Side-chain replacements in a minibinder against a bacterial DUF2442 domain-containing protein

The site on this bacterial DUF2442 domain-containing protein posed a problem of mixed chemistry: acidic side chains, arginines, exposed backbone and a proline-rich loop all lay within reach of one binder helix. The starting design, an 89-residue minibinder, faced this surface with its first helix. All structures and binding outcomes described here were predicted by computer, and none was measured.

Target sequence: MNTVVKLETRIKSVEVTEDSIIAHLIDGRTISVPLVWSWRLTEATPQQRKKFEIIGDGHGVHWPDIDEDISAEGMLYGIPAPRPRQLQTHD

Starting binder sequence: MSEKSRIEYAQFRIRMFKNGLDRLMVKAQEVEGDPRALRRTLRAIEELAREKEELGRRLKRFVERGEGSLAGLEREIDALAEKFERALQ

Predicted starting complex, target first:
Amino acid sequence: MNTVVKLETRIKSVEVTEDSIIAHLIDGRTISVPLVWSWRLTEATPQQRKKFEIIGDGHGVHWPDIDEDISAEGMLYGIPAPRPRQLQTHD
Amino acid sequence: MSEKSRIEYAQFRIRMFKNGLDRLMVKAQEVEGDPRALRRTLRAIEELAREKEELGRRLKRFVERGEGSLAGLEREIDALAEKFERALQ
Repeated sequence: MNTVVKLETRIKSVEVTEDSIIAHLIDGRTISVPLVWSWRLTEATPQQRKKFEIIGDGHGVHWPDIDEDISAEGMLYGIPAPRPRQLQTHD
Repeated sequence: MSEKSRIEYAQFRIRMFKNGLDRLMVKAQEVEGDPRALRRTLRAIEELAREKEELGRRLKRFVERGEGSLAGLEREIDALAEKFERALQ
């Protein structure tokens, strides 16, 4: 049952600055989140940050040099990607 | 939504499970001092990883050869996403 149809959150373009990831959506909105939310982008070089692809029919962005993927919804709802470390399995 | 768009979105959703696996591995660090809990968590991560890889292969076969159904794959992606959500709670 639907009462209101919301616009889909799809990315037209992105920009990575020294402190932010900025997504321009097809519906005209702009979302800015802190760069530190992505450990892979935080550690990336400026050249790596600039090499991205809009994927999933605009639902996500892929950075091939660092194998990072960010969803439009993840930016909207604040889903960080923390760094996992190697686990100690010895008791 | 066109079949092409549905396929692209399905491919993207499968890629995003990689991030779910990373988050579960971070969560596993929280139980590193409990050998039974750690083993349970690592087995769950391994199973989710196998399911992700299987869905990836099946979607590839659908795209390349028409094997299976897109709607069936979409339902299985939804089910796997729910498993990740429960595991991350």

Each variant was made from, and compared with, the best design up to that point, called the baseline.

The first variant combined E8D, K18Y and A28M, and its modelled interaction was far weaker. In the starting binder, Glu8 rested against target Gly56, Ala28 grazed Leu87, and Lys18 formed salt bridges with Asp67 and Asp69. The variant could not be placed reliably on the target, so its contacts were unknown. Loss of the lysine's charge was a plausible cause, but the three replacements could not be judged separately, and none was kept.

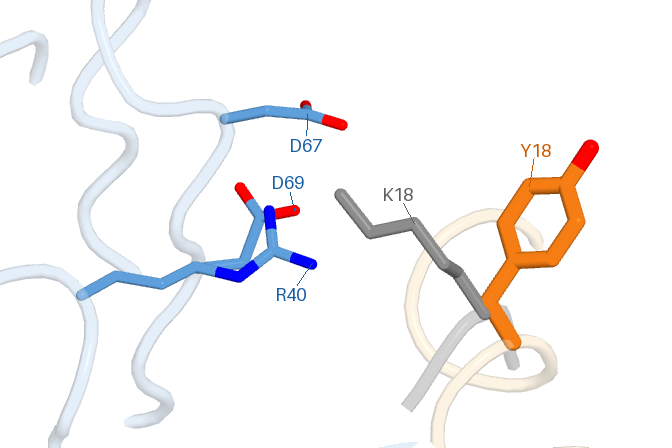
K18Y is shown with target Arg40, Asp67 and Asp69, with the old side chain in gray, the new one in orange and target residues in blue, as in all close-ups. In every panel, a dashed line is a polar contact in that particular model; the text goes by what most predictions agree on, which may be fewer bonds.

R23M left the modelled interaction about as strong as before. Binder Arg23 had only brushed Ile79, Pro80 and Pro82 in the target's proline-rich loop, whereas methionine settled against Pro82. A nonpolar side chain suits a proline ring, but this contact brought no evident benefit, and arginine stayed.

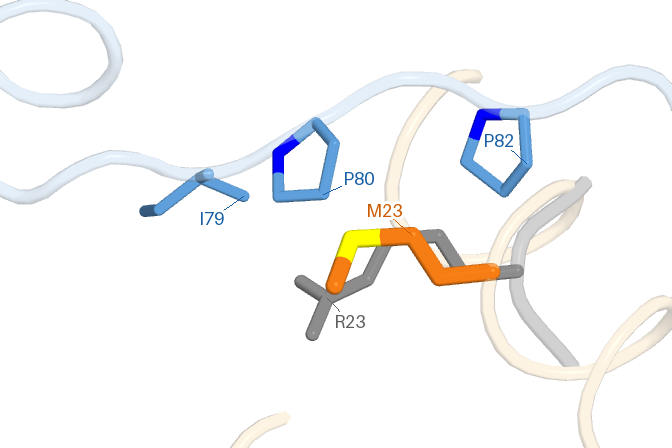
R23M is shown beside target Ile79, Pro80 and Pro82.

With M25T, the predicted strength was essentially unchanged. Both methionine and the shorter, branched threonine lay against target Pro84 and Leu87, and binder Arg15 gained packing against Asp69. This patch of the loop apparently did not require a long side chain. The starting design remained the baseline.

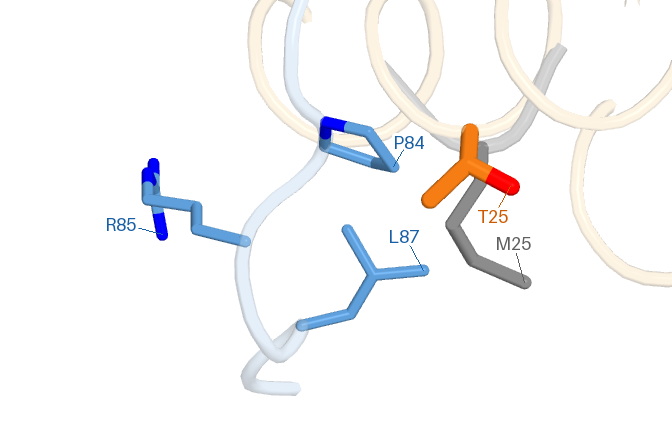
M25T is shown with target Pro84, Arg85 and Leu87.

The replacement D22E strengthened the modelled interaction. Binder Asp22, on the first helix, had rested on target Pro84, while glutamate formed a salt bridge with target Arg40. Binder Arg15 also gained packing against Asp69. Glutamate carries the same charge as aspartate on a chain one methylene longer, so the gain probably came from reaching the arginine. This variant became the baseline.

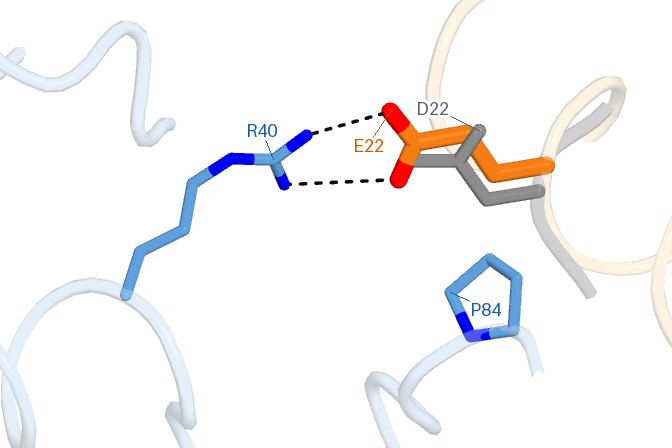
D22E is shown with target Arg40 and Pro84.

M1N, at the binder's amino terminus, made no appreciable difference to predicted binding. Neither methionine nor asparagine held a steady contact with the target from this loop position, which was consistent with the outcome. Met1 was retained.

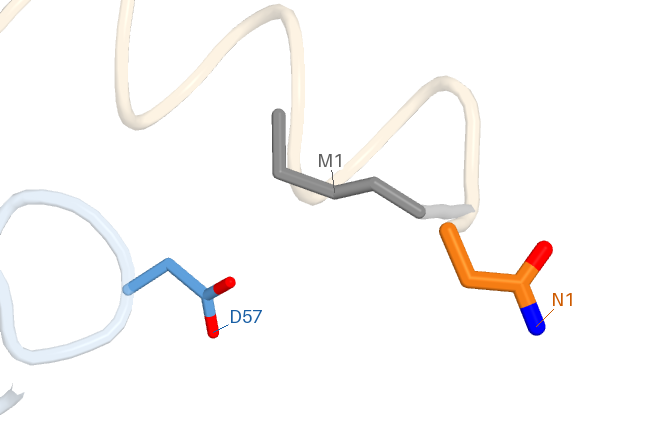
M1N is shown with target Asp57.

When Q29E was introduced, the modelled interaction became stronger. Binder Gln29, late in the first helix, already lay against target Arg85 and hydrogen-bonded to its backbone. Glutamate preserved both contacts and added a salt bridge to Arg85 and packing against Pro84. Elsewhere, binder Glu22 met Leu87, Met25 met Gln86, and Arg23 hydrogen-bonded to the backbone of Ile79. Since glutamine and glutamate are nearly the same size, the new charge likely helped secure the target loop along the helix. Q29E was carried forward with D22E.

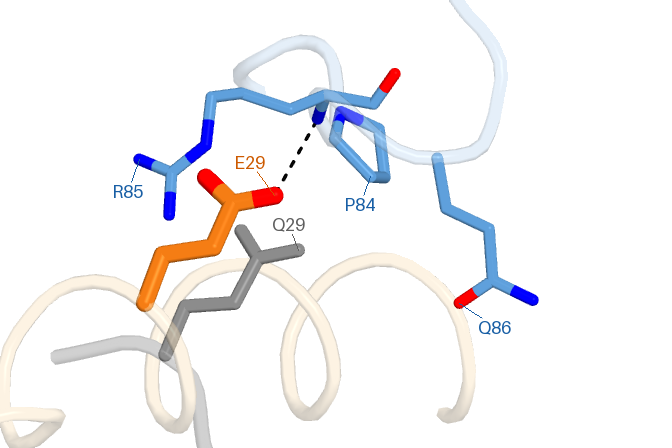
Q29E is shown alongside target Pro84, Arg85 and Gln86.

E29R reversed the charge at that position and made the modelled interaction much weaker. Arginine kept none of the glutamate's contacts with target Pro84 and Arg85, and binder Glu22 lost its packing against Pro84 and Leu87. The order of preference, glutamate over glutamine and arginine well behind glutamate, fitted attraction to Arg85 giving way to repulsion. The baseline kept Glu29.

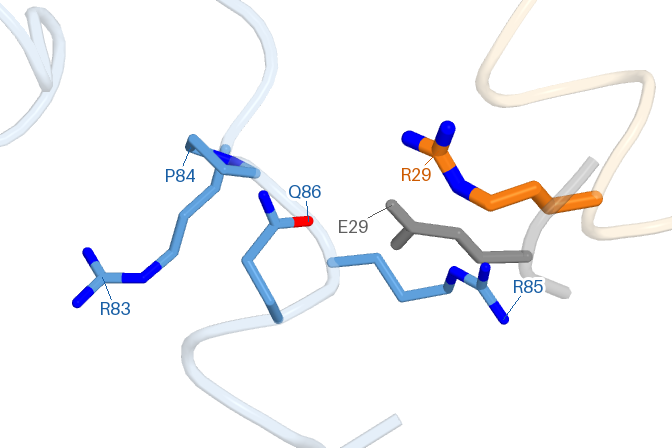
E29R is shown with target Arg83, Pro84, Arg85 and Gln86.

F12L, earlier in the same helix, gave a stronger modelled interaction. Binder Phe12 had covered target Ile55, Gly56, His59, Gly60 and Ser71. Leucine held all of these except Ser71, which binder Met16 now contacted along with Ile70. Binder Glu8 gained a hydrogen bond to the backbone of Asp57, while Asn19 lost its bond to the backbone of Asp69. The smaller hydrophobic side chain may have let the helix sit more snugly on the target's strands. Leu12 joined the baseline.

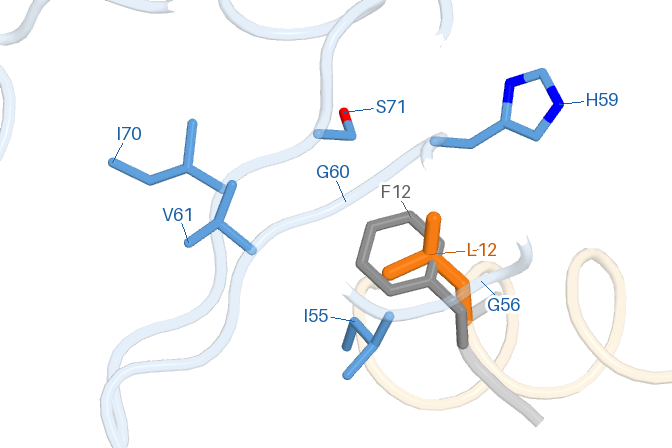
F12L is shown among target Ile55, Gly56, His59, Gly60, Ile70 and Ser71.

After N19Q, the modelled interaction stayed about level. Binder Asn19 had only a glancing contact with target Asp69, whereas the longer glutamine hydrogen-bonded to Glu68 and to the Asp69 backbone. Nearer the amino terminus, binder Ser5 gave up its contacts with Asp57 to lie against Gly56, and Glu8 exchanged packing on Gly56 for a hydrogen bond to its backbone. Gains and losses may have cancelled, and the baseline did not change.

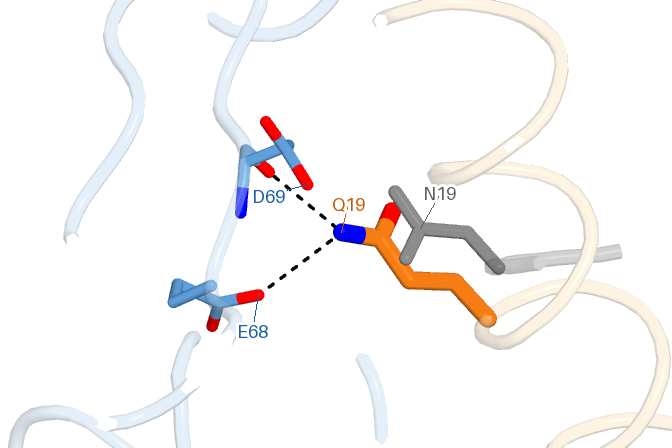
N19Q is shown with target Glu68 and Asp69.

The next variant combined N19Q with R58K and L59M, and the modelled interaction grew stronger. Binder Gln19 again bonded to target Glu68 and the Asp69 backbone, Ser5 and Glu8 rearranged as before, and Met1 now rested on target His59. Binder positions 58 and 59, in the second helix, had no lasting target contact before or after. Because N19Q alone had been neutral, one or both of these replacements presumably contributed indirectly, although the contacts did not reveal how. All three were carried forward.

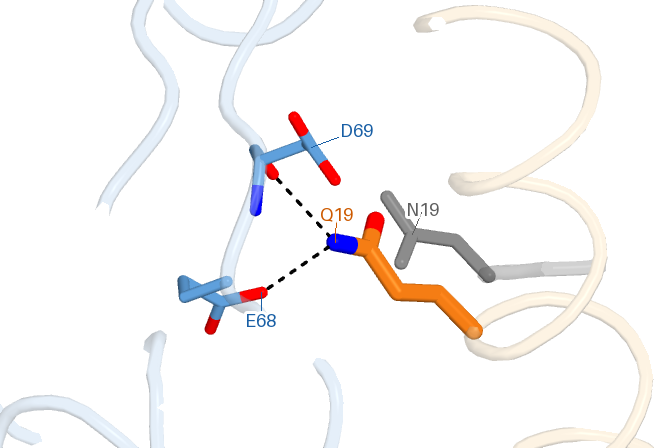
N19Q, one of this variant's three replacements, is shown with target Glu68 and Asp69.

E32Q had little effect on predicted strength. Binder Glu32, in the loop after the first helix, had formed a salt bridge with target Arg85, and glutamine made no stable contact. That bridge may have been dispensable because binder Glu29 already paired with the same arginine. Glu32 remained in place.

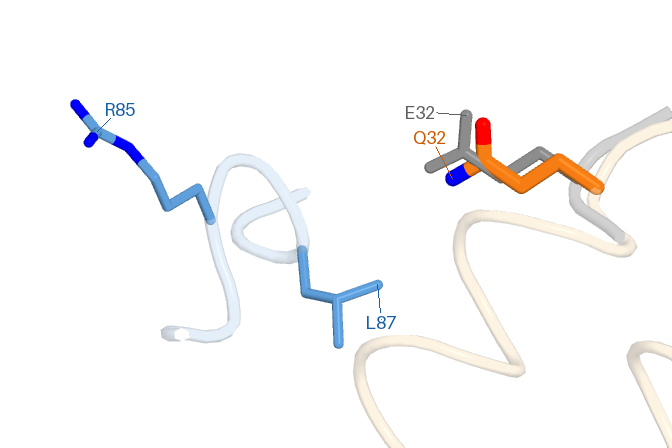
E32Q is shown near target Arg85 and Leu87.

E22S weakened the modelled interaction sharply. In this baseline, binder Glu22 hydrogen-bonded to target Trp39, formed a salt bridge with Arg40, and lay against Trp39, Pro84 and Leu87. Serine retained only the Pro84 contact, and the salt bridge from binder Lys18 moved from Asp67 to Asp69. Together with D22E, this suggested that the position needed a carboxylate on a chain long enough to reach the target helix. The variant was discarded.

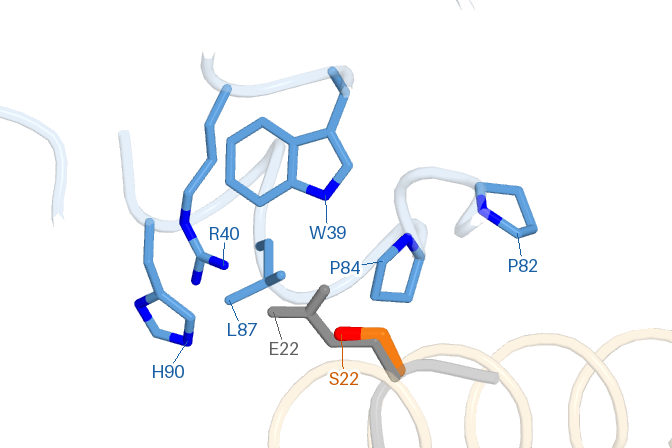
E22S is shown with target Trp39, Arg40, Pro82, Pro84, Leu87 and His90.

A weaker modelled interaction followed M1F. Binder Met1 had touched only target His59, while phenylalanine spread across Gly56, Asp57 and His59. An aromatic ring beside the charged Asp57 may have been unfavorable, but the contacts gave no clear explanation. Touching more of the target did not in itself improve the prediction, and methionine stayed.

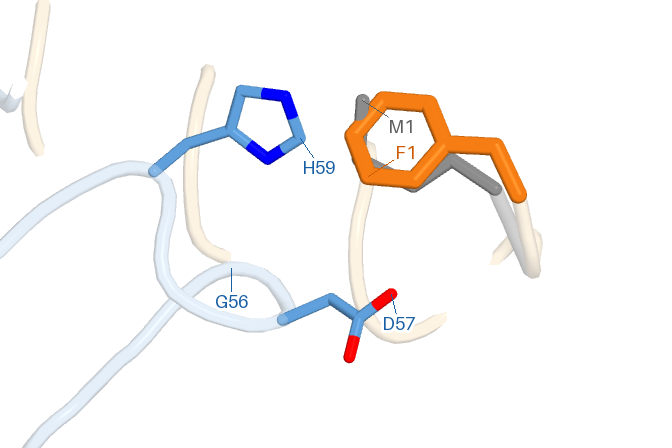
M1F is shown beside target Gly56, Asp57 and His59.

With K18R, the modelled interaction was comparable to that of the baseline. Binder Lys18 formed a salt bridge with target Asp67, hydrogen-bonded to its backbone, and lay against Arg40 despite their like charges. Arginine reproduced this arrangement and added packing against Asp67, while binder Arg15 lost contact with His62. Either positive side chain appeared to serve, and lysine was kept.

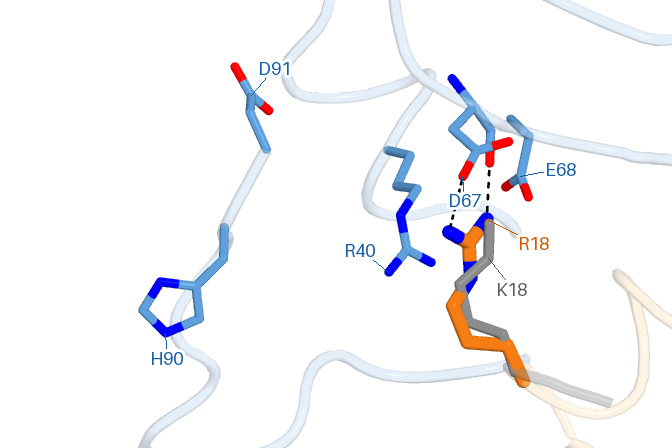
K18R is shown with target Arg40, Asp67, Glu68, His90 and Asp91.

R15Y produced a far weaker modelled interaction. Binder Arg15 had stretched along target His62 and Asp69 and formed a salt bridge with the latter. With tyrosine, no dependable arrangement of the complex emerged. A rigid, neutral ring cannot supply that ion pair, which probably mattered on this acidic strand, although poor fit could also have contributed. Arg15 was retained.

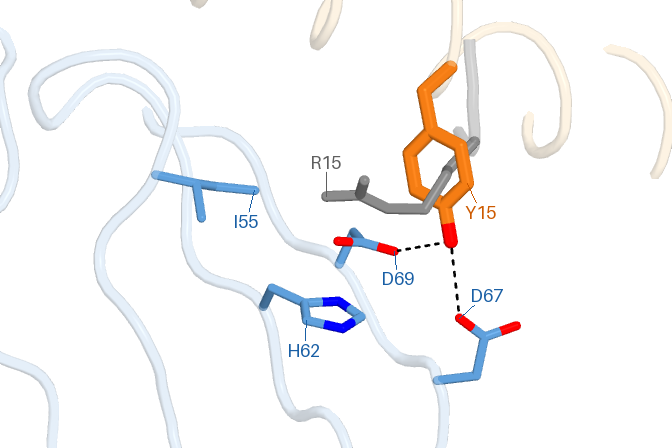
R15Y is shown with target Ile55, His62, Asp67 and Asp69.

K18Y, now made alone, greatly weakened the modelled interaction. Tyrosine still lay against target Arg40, and it hydrogen-bonded to Glu68 and to the backbones of Asp67 and Asp69, but the salt bridge with Asp67 was gone. Binder Glu22 also lost its packing against Trp39, and Arg23 its hydrogen bond to the Ile79 backbone. Given that arginine had been tolerated, the added hydrogen bonds seemed a poor substitute for positive charge. The same loss may have affected the first variant, though in a different background. The baseline was unchanged.

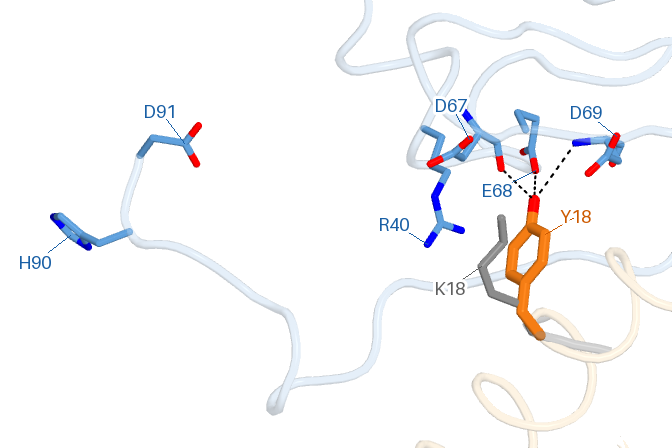
K18Y is shown with target Arg40, Asp67, Glu68, Asp69, His90 and Asp91.

The best design overall carried F12L, N19Q, D22E, Q29E, R58K and L59M. Its modelled interaction was far stronger than that of the starting design, and its interface was predicted with confidence.

Final binder sequence: MSEKSRIEYAQLRIRMFKQGLERLMVKAEEVEGDPRALRRTLRAIEELAREKEELGRKMKRFVERGEGSLAGLEREIDALAEKFERALQ

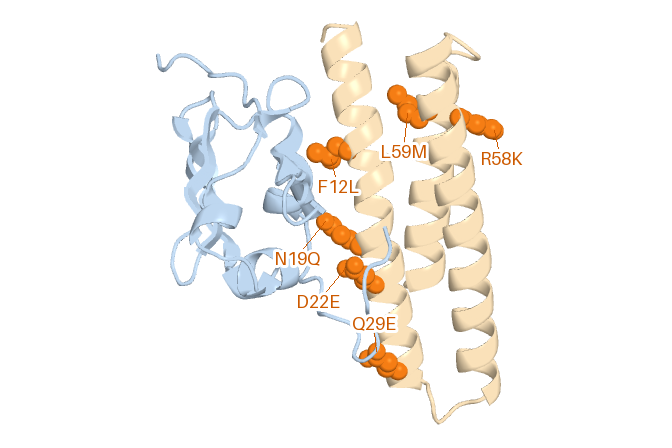
The whole final complex is shown with the target in pale blue, the binder in pale orange and the side chains that differ from the start as orange spheres.

Against this target, the predictions favored a helix whose charges complemented each part of the site. Binder positions 15 and 18 called for long, positive side chains facing target Asp69 and Asp67, with arginine at 15 and either lysine or arginine at 18. Positions 22 and 29 called for glutamate, the first reaching target Trp39 and Arg40 and the second pairing with Arg85. Leucine was preferred to phenylalanine at binder position 12, over target Ile55 and Gly60, while glutamine at 19 was favored only in combination with the second-helix replacements. Binder positions 23, 25 and 32 tolerated the alternatives tried. The changes to avoid, according to the predictions, were tyrosine at 15 or 18, a short side chain at 22, a positive charge at 29 and phenylalanine at the amino terminus.